The target is an ArsR family transcriptional regulator from Halobacteria.

Target sequence: MRKSASWMVLWDDRLLEIARREGHISPKTAEDSGYVHITNAQISRRLSKLADHGLLRRLPNGVYTITAEGEKYLDGELNAEELHDESENGDKAQA

Starting binder sequence: SSPKREELLSLANETLDDLANAGKIPAQGRDIMKLEFYNGAHDPHRYHQLRNLMEDLRDDVPETDPISKKIDEAIALIDELIKEDEENQ

The predicted pose of the binder on its target:
């Protein structure tokens, strides 16, 4: 059973599943998958947040790959609440 | 908290319908998120995730759009549920 964090939303699991299944993910491929039913802009923000927490790794041109931590999360072997936001410039102005 | 939960569910359903009708989310996304709100409103461990869903939706709605006000109201109701849960621990 997966142990999601308070910062996650329902779409995050589906994004990680696509990244694991396909080897990579982008906002366009997620939108085209038929499994993630939110806007491209919303997908882009979720992918960035997943990467900031170490579940995805950023590649050029808005592409991401799943990390070892992301694989463990999907397998129920990691508690996502224990991850830190490692963003270099995205950790400002939180409420 | 039962009255606040029912108020949240009614408002969330209305807001998600408005978003889909305005073309801000696909109809299937609306239906999936309605189910998420129904299940999540009965599970305090998921309140923060419901709040995050509403905040993500708000980012694509102009502040002048009446839908933005409904989203803010839904977030406020979720925050009340979070506070009530924290007080009852």
């Amino acid at each position: 059973m997966r142990k999601s964090a308070s910062w996650m939303v329902l779409w995050d699991d589906r994004l990680l599943e696509i990244a694991r299944r396909e080897g990579h993910i982008s906002p366009k491929t997620a939108e085209d998958s038929g499994y993630v039913h939110i806007t491209n802009a919303q997908i882009s923000r979720r992918l960035s947040k997943l990467a900031d927490h170490g579940l995805l790794r950023r590649l050029p041109n808005g592409v991401y790959t799943i990390t070892a931590e992301g694989e463990k999360y999907l397998d129920g072997e990691l508690n996502a609440e224990e991850l830190h936001d490692e963003s270099e410039n995205g950790d400002k102005a939180q409420a | 908290s039962s009255p606040k939960r029912e108020e949240l569910l009614s408002l969330a359903n209305e807001t998600l319908d408005d978003l889909a009708n305005a073309g801000k989310i696909p109809a299937q996304g609306r239906d999936i998120m309605k189910l998420e709100f129904y299940n999540g409103a009965h599970d305090p461990h998921r309140y923060h995730q419901l709040r995050n869903l509403m905040e993500d939706l708000r980012d694509d709605v102009p502040e002048t759009d009446p839908i933005s006000k409904k989203i803010d109201e839904a977030i406020a109701l979720i925050d009340e549920l979070i506070k009530e849960d924290e007080e009852n621990q």

All structures and outcomes described here are computed predictions, not experimental measurements.

## Trial 1: L57I/D60R

Both substitutions lie in binder helix 3. Leu57 only grazes target Gln42, whereas Asp60 rests against Gln42, hydrogen-bonds to it and forms a salt bridge with target Arg45. Predicted affinity decreases sharply, and the starting design remains the parent sequence. The variant cannot be placed reliably on the target. Charge reversal is a likely cause, since it would put a positive side chain beside Arg45, although L57I may also contribute.

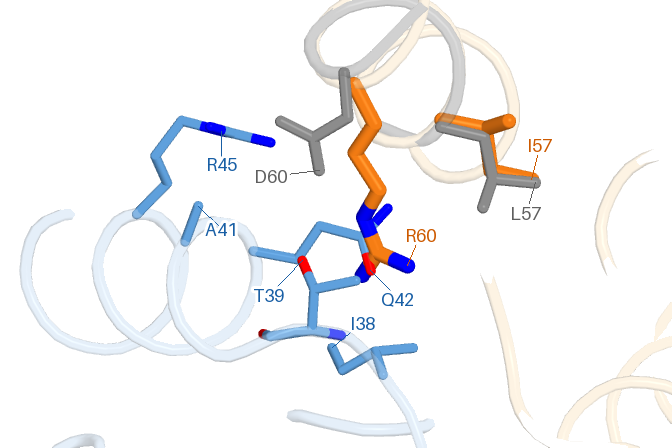
L57I/D60R overlaid on the parent pose near target Ile38, Thr39, Ala41, Gln42 and Arg45, with old side chains gray, new ones orange and target residues blue. Each close-up shows one of several predicted models, with close polar atoms joined by dashes; the text counts only contacts that most of the models share.

## Trial 2: K24T/I32Q

Lys24, in a binder loop, makes marginal contact with target Thr39, while Ile32 in helix 2 lies against target Trp11 and His37. The pair is predicted to impair binding severely and is discarded. No dependable binding mode emerges. A polar amide is probably a poor replacement for a hydrocarbon side chain against these aromatic rings, but the effect of K24T cannot be separated.

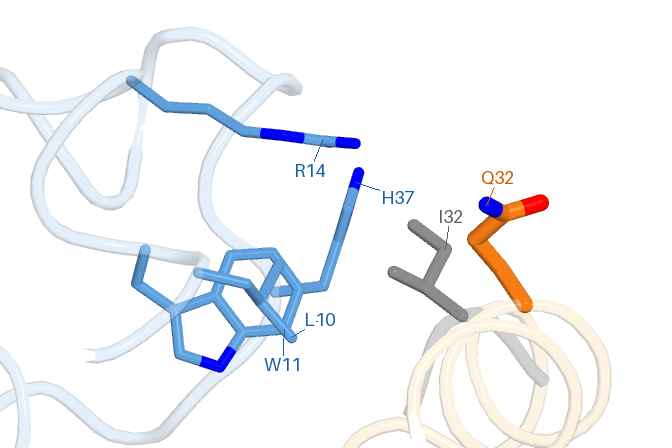
I32Q superimposed on the parent pose, with target Leu10, Trp11, Arg14 and His37.

## Trial 3: H45W

Binder His45 sits in the loop before helix 3 and has no persistent contact with the target. The modelled interaction gets stronger, and H45W enters the parent sequence. The new tryptophan leans against target Ser4, and binder Ile32 gains contact with target Leu10. The larger ring plausibly bridges a gap to the target's N-terminal segment that histidine does not span.

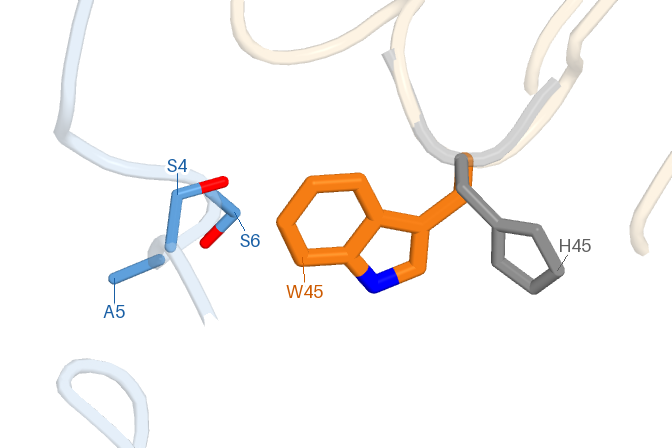
H45W beside target Ser4, Ala5 and Ser6.

## Trial 4: D59G/D60P

In binder helix 3, Asp59 brushes target Arg45, and Asp60 makes its hydrogen bond to target Gln42 and salt bridge with Arg45. These substitutions are expected to reduce affinity greatly and are not kept. Neither new residue holds a target contact. Binder Asp56 gains a backbone hydrogen bond with Gln42, but binder Asn52 loses its bond to the backbone of target Met8. Besides removing the salt bridge, the pair probably destabilizes the helix, since glycine is flexible and proline lacks a backbone amide hydrogen.

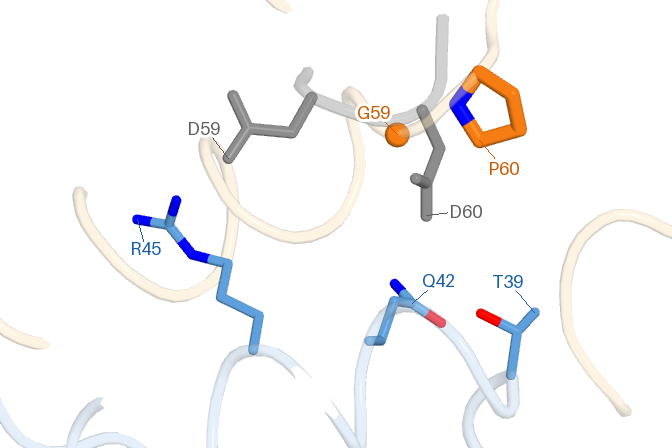
D59G/D60P with target Thr39, Gln42 and Arg45.

## Trial 5: G29E/H48N

Gly29 in binder helix 2 lies just within reach of target Trp11 and His37, and His48 in helix 3 contacts target Ser6. The modelled interaction gets much weaker, leaving the parent sequence unchanged. The variant's position on the target is too uncertain to assign contacts. Glutamate may not fit where glycine approaches the rings, and asparagine may cover Ser6 less well than histidine does.

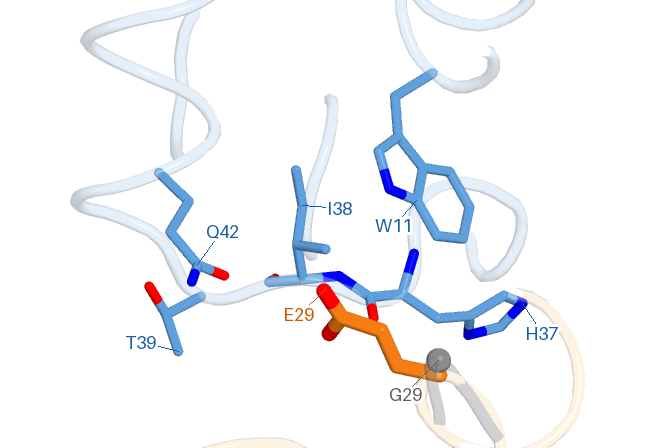
G29E laid onto the parent pose near target Trp11, His37, Ile38, Thr39 and Gln42.

## Trial 6: E6R/D59F

Glu6 in binder helix 1 makes no lasting target contact, and Asp59 in helix 3 only skims target Arg45. Predicted affinity increases, and both substitutions are carried forward. Binder Arg6 likewise has no regular partner, but Phe59 now packs against Arg45. This added contact is a plausible source of the gain, as arginine offers a long side chain to lie along. An indirect contribution from E6R remains possible.

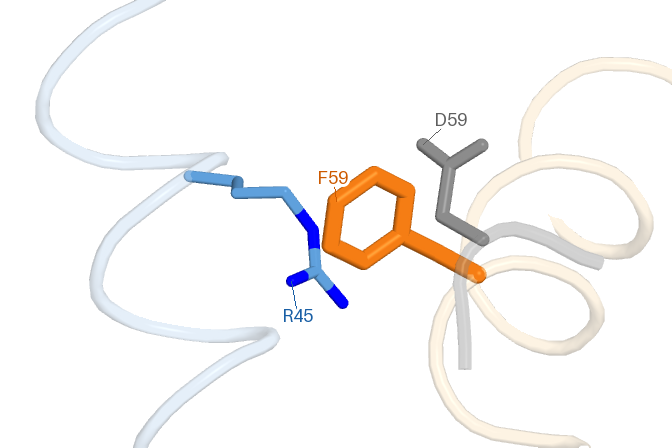
D59F next to target Arg45.

## Trial 7: G29R/I32E

In binder helix 2, Gly29 lightly touches target Trp11 and His37, while Ile32 nestles against those residues and target Leu10. A large decrease in predicted affinity follows, so the parent sequence stands. No reliable complex is obtained. Arginine could crowd the space around position 29, and glutamate would bring a charge into a largely nonpolar patch. This agrees with trials 2 and 5, although none of these trials isolates either position.

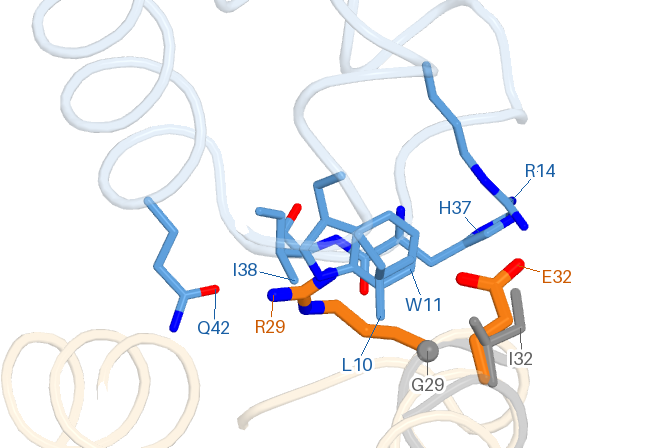
G29R/I32E overlaid on the parent pose, with target Leu10, Trp11, Arg14, His37, Ile38 and Gln42.

## Trial 8: L53V

Leu53 in binder helix 3 makes hydrophobic contact with target Val9 and Leu10. Valine is predicted to impair binding and is not adopted. It still reaches Val9 but no longer meets Leu10, which also loses its contact with binder Ile32. The shorter side chain apparently leaves this hydrophobic cluster underfilled.

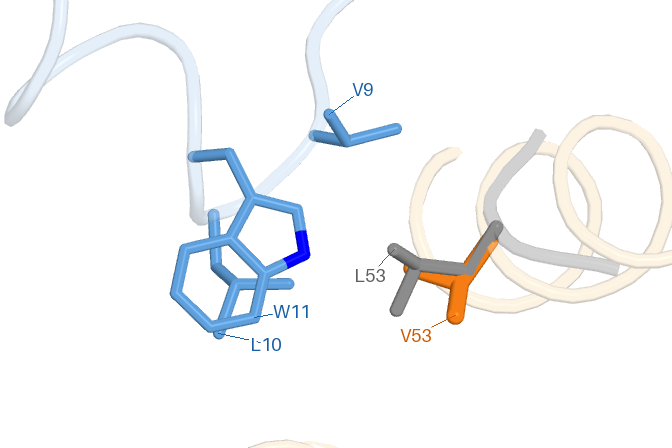
L53V with target Val9, Leu10 and Trp11.

## Trial 9: L53I

Binder Leu53, which lies against target Val9 and Leu10, is now exchanged for its isomer. Predicted affinity is essentially unchanged, and the parent sequence keeps leucine. Ile53 reaches both target residues, although binder Ile32 again loses Leu10. The comparison with valine suggests that size and reach at position 53 matter more than where the side chain branches.

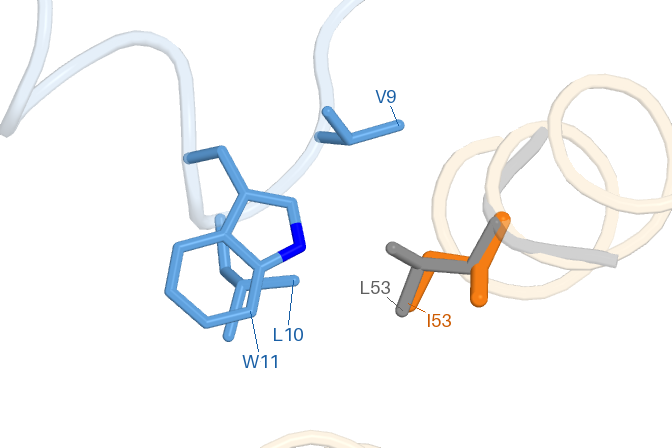
L53I with target Val9, Leu10 and Trp11.

## Trial 10: L57V

Leu57 in binder helix 3 has only a glancing contact with target Gln42. The modelled interaction stays about as strong, and the substitution is not retained. Val57 is similarly peripheral. Elsewhere, binder Lys24 gains a backbone hydrogen bond with Gln42, while binder Met33 loses contact with target Trp11. Tolerance of a beta-branched residue here points toward D60R as the main problem in trial 1.

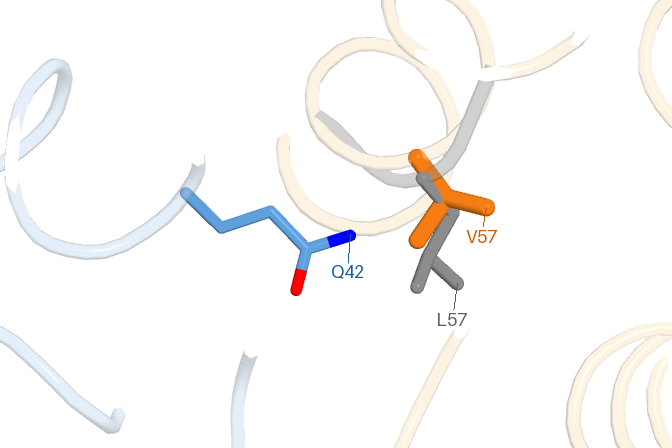
L57V beside target Gln42.

## Trial 11: L53H

Histidine replaces binder Leu53, the helix 3 partner of target Val9 and Leu10. The substitution is expected to reduce affinity markedly, and leucine stays. His53 keeps both contacts and even hydrogen-bonds to the Leu10 backbone, while binder Asn52 loses contact with Val9. Burying a polar ring against aliphatic side chains probably costs more than the new hydrogen bond returns.

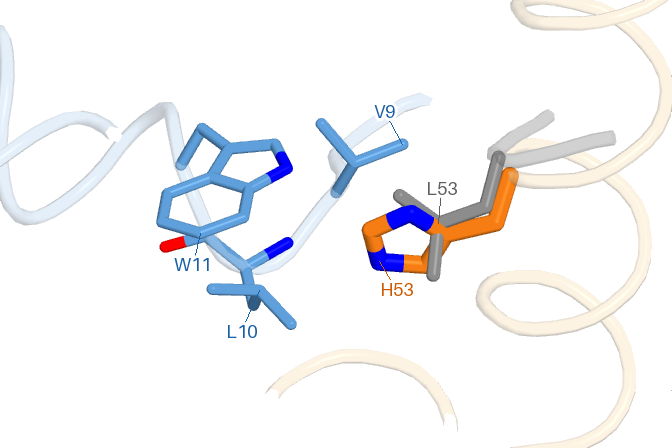
L53H with target Val9, Leu10 and Trp11.

## Trial 12: H48Y/D60E

In helix 3 of the current parent, His48 rests on target Ser6, and Asp60 hydrogen-bonds to target Thr39 and pairs with target Arg45. The modelled interaction gets weaker, so neither substitution is kept. Tyr48 still contacts Ser6, and Glu60 preserves the aspartate's interactions while adding packing and a hydrogen bond with target Gln42. The contacts do not explain the decline, and either substitution could be responsible.

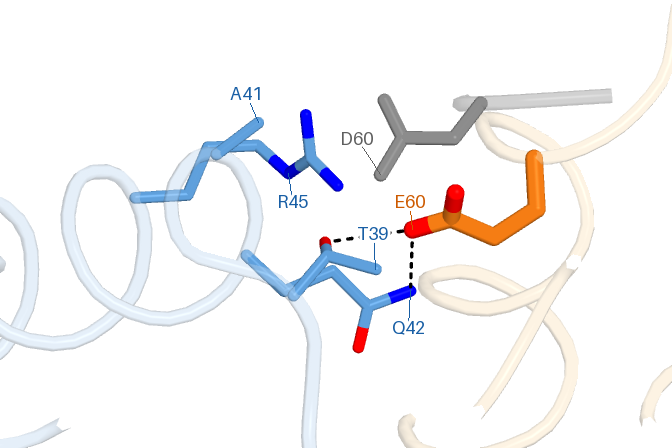
D60E with target Thr39, Ala41, Gln42 and Arg45.

## Trial 13: F59E

Phe59 in binder helix 3 lies along target Arg45. Replacing it with glutamate has no appreciable effect on predicted affinity, and phenylalanine remains in the parent sequence. Glu59 also packs against Arg45, with no salt bridge evident despite their opposite charges. An aromatic ring thus seems unnecessary, and reaching farther than the original aspartate may be what counts.

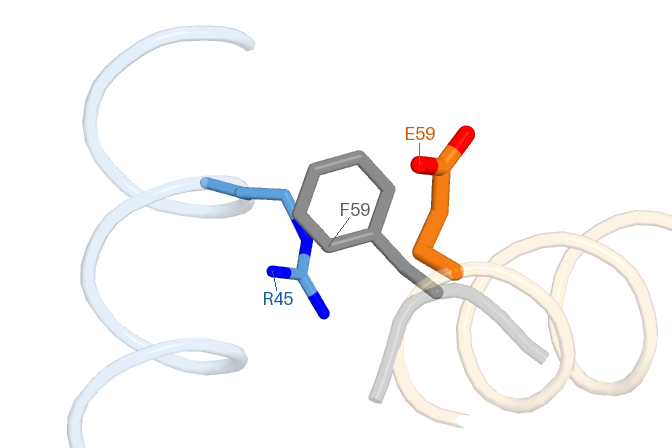
F59E next to target Arg45.

## Trial 14: E36R/H42S

Glu36 in binder helix 2 contacts target Leu10, whereas His42 in the following binder loop has no stable target partner. Together the substitutions are predicted to improve binding, and both join the parent sequence. Arg36 maintains the Leu10 contact, presumably through its aliphatic stem, and Ser42 makes no consistent contact. Neighboring binder Asp43 gains a hydrogen bond to target Ser4. A repositioned loop or the altered charge could explain the gain, which cannot be assigned to either substitution alone.

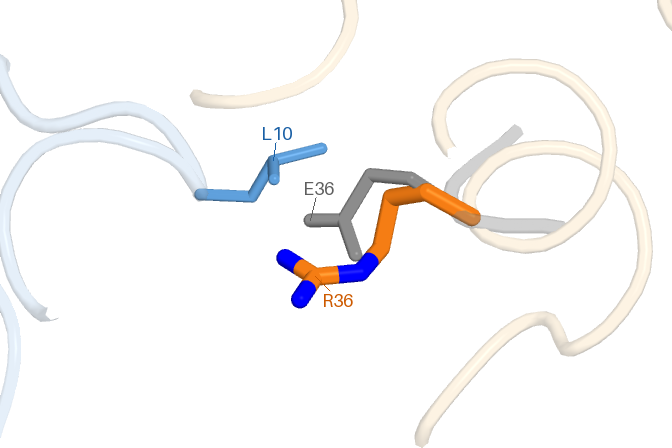
E36R beside target Leu10.

## Trial 15: L35N/W45Y

Leu35 in binder helix 2 has no sustained target contact, while binder Trp45 now lies against target Ala5, Ser6 and Glu81. Predicted affinity is about the same, and the parent sequence is retained. Asn35 does not engage the target, and Tyr45 keeps the tryptophan's partners, although the hydrogen bond from binder Asp43 to target Ser4 disappears. Another large aromatic side chain appears able to serve in this loop.

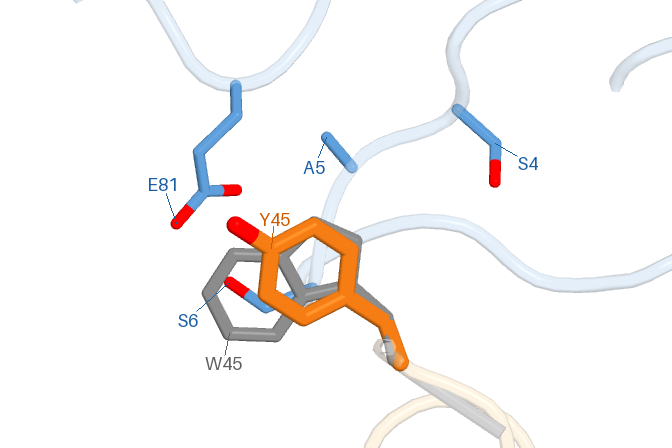
W45Y with target Ser4, Ala5, Ser6 and Glu81.

## Trial 16: W45H/L53I

Binder Trp45, which covers target Ala5, Ser6 and Glu81, reverts to histidine, and binder Leu53, which meets target Val9 and Leu10, becomes isoleucine. Predicted affinity decreases steeply, and the variant is set aside. His45 disengages from the target, and Ile53 retains only Leu10. Binder Met33, Asp43 and His48 lose their contacts with target Trp11, Ser4 and Ser6, respectively. Binder Arg36 comes close to the similarly charged target Arg14, while binder Asp56 gains a salt bridge and a backbone hydrogen bond with target Arg45. Because L53I alone is neutral in an earlier parent, loss of the large ring is the likelier cause, though the substitutions may interact.

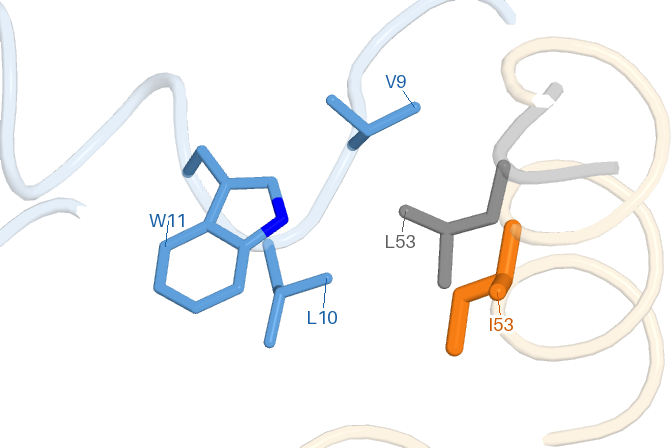
L53I in the double variant, with target Val9, Leu10 and Trp11.

## Trial 17: R36F/F59W

Arg36 in binder helix 2 touches target Leu10, and Phe59 in helix 3 rests on target Arg45. The modelled interaction gets far weaker, and both substitutions are rejected. Each new ring keeps its predecessor's partner, and binder Asp56 gains a backbone hydrogen bond with Arg45. However, binder Asp43, Trp45 and Asn52 lose contacts with target Ser4, Ala5 and Val9, respectively. One or both bulky rings may shift the binder and loosen its fit along the target's N-terminal segment.

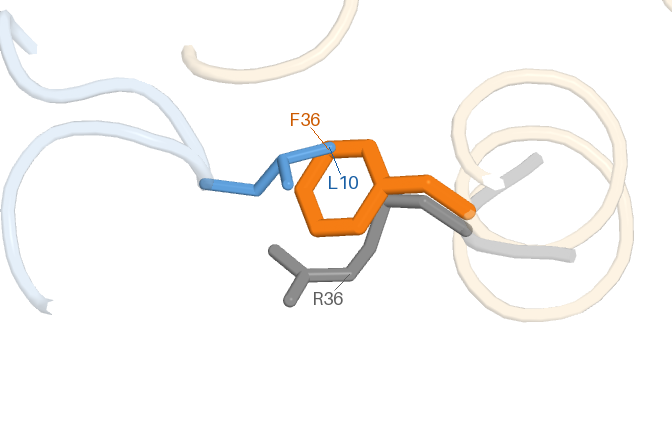
R36F beside target Leu10.

## Final design

The best design is the parent sequence established in trial 14, which carries E6R/E36R/H42S/H45W/D59F. Together these substitutions are expected to enhance affinity greatly over the starting design, and the interface is modelled with confidence.

Final binder sequence: SSPKRRELLSLANETLDDLANAGKIPAQGRDIMKLRFYNGASDPWRYHQLRNLMEDLRFDVPETDPISKKIDEAIALIDELIKEDEENQ

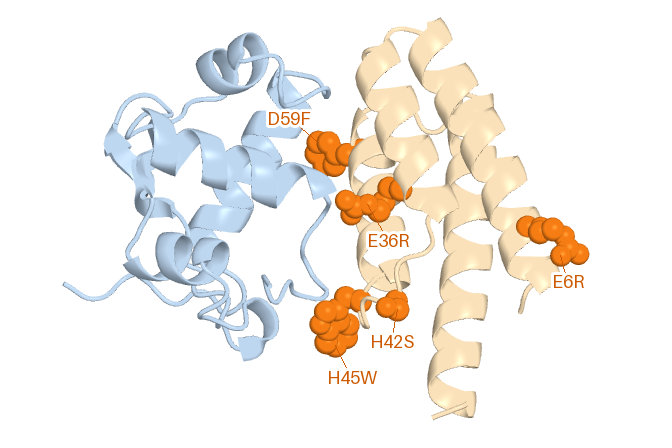
The final complex, with the target pale blue, the binder pale orange and side chains that differ from the start shown as orange spheres.

## What the predictions favor

The predictions favor a nonpolar center, with binder Ile32, Met33 and Leu53 covering target Val9, Leu10 and Trp11. Position 53 suits leucine or isoleucine, whereas valine appears too short and histidine too polar. Paired substitutions also argue for keeping position 32 hydrophobic and position 29 small. Nearby, binder Pro26 and Gln28 contact target His37, and Arg36, favored together with Ser42, borders target Leu10.

Along the target's N-terminal segment, the models prefer tryptophan or tyrosine at binder position 45. Binder His48 contacts target Ser6, and binder Gln49 and Asn52 hydrogen-bond to the target backbone from Ala5 to Met8, although these amides are untested by substitution.

Target Arg46 and Arg45 are met by the acidic binder residues Asp56 and Asp60, respectively, while phenylalanine or glutamate at position 59 supplies packing against Arg45. On the evidence of paired substitutions, the changes to avoid are a positive charge at binder position 60, helix-breaking residues at 59 and 60, and the enlargements H48Y/D60E and R36F/F59W, which preserve local contacts yet lower predicted affinity.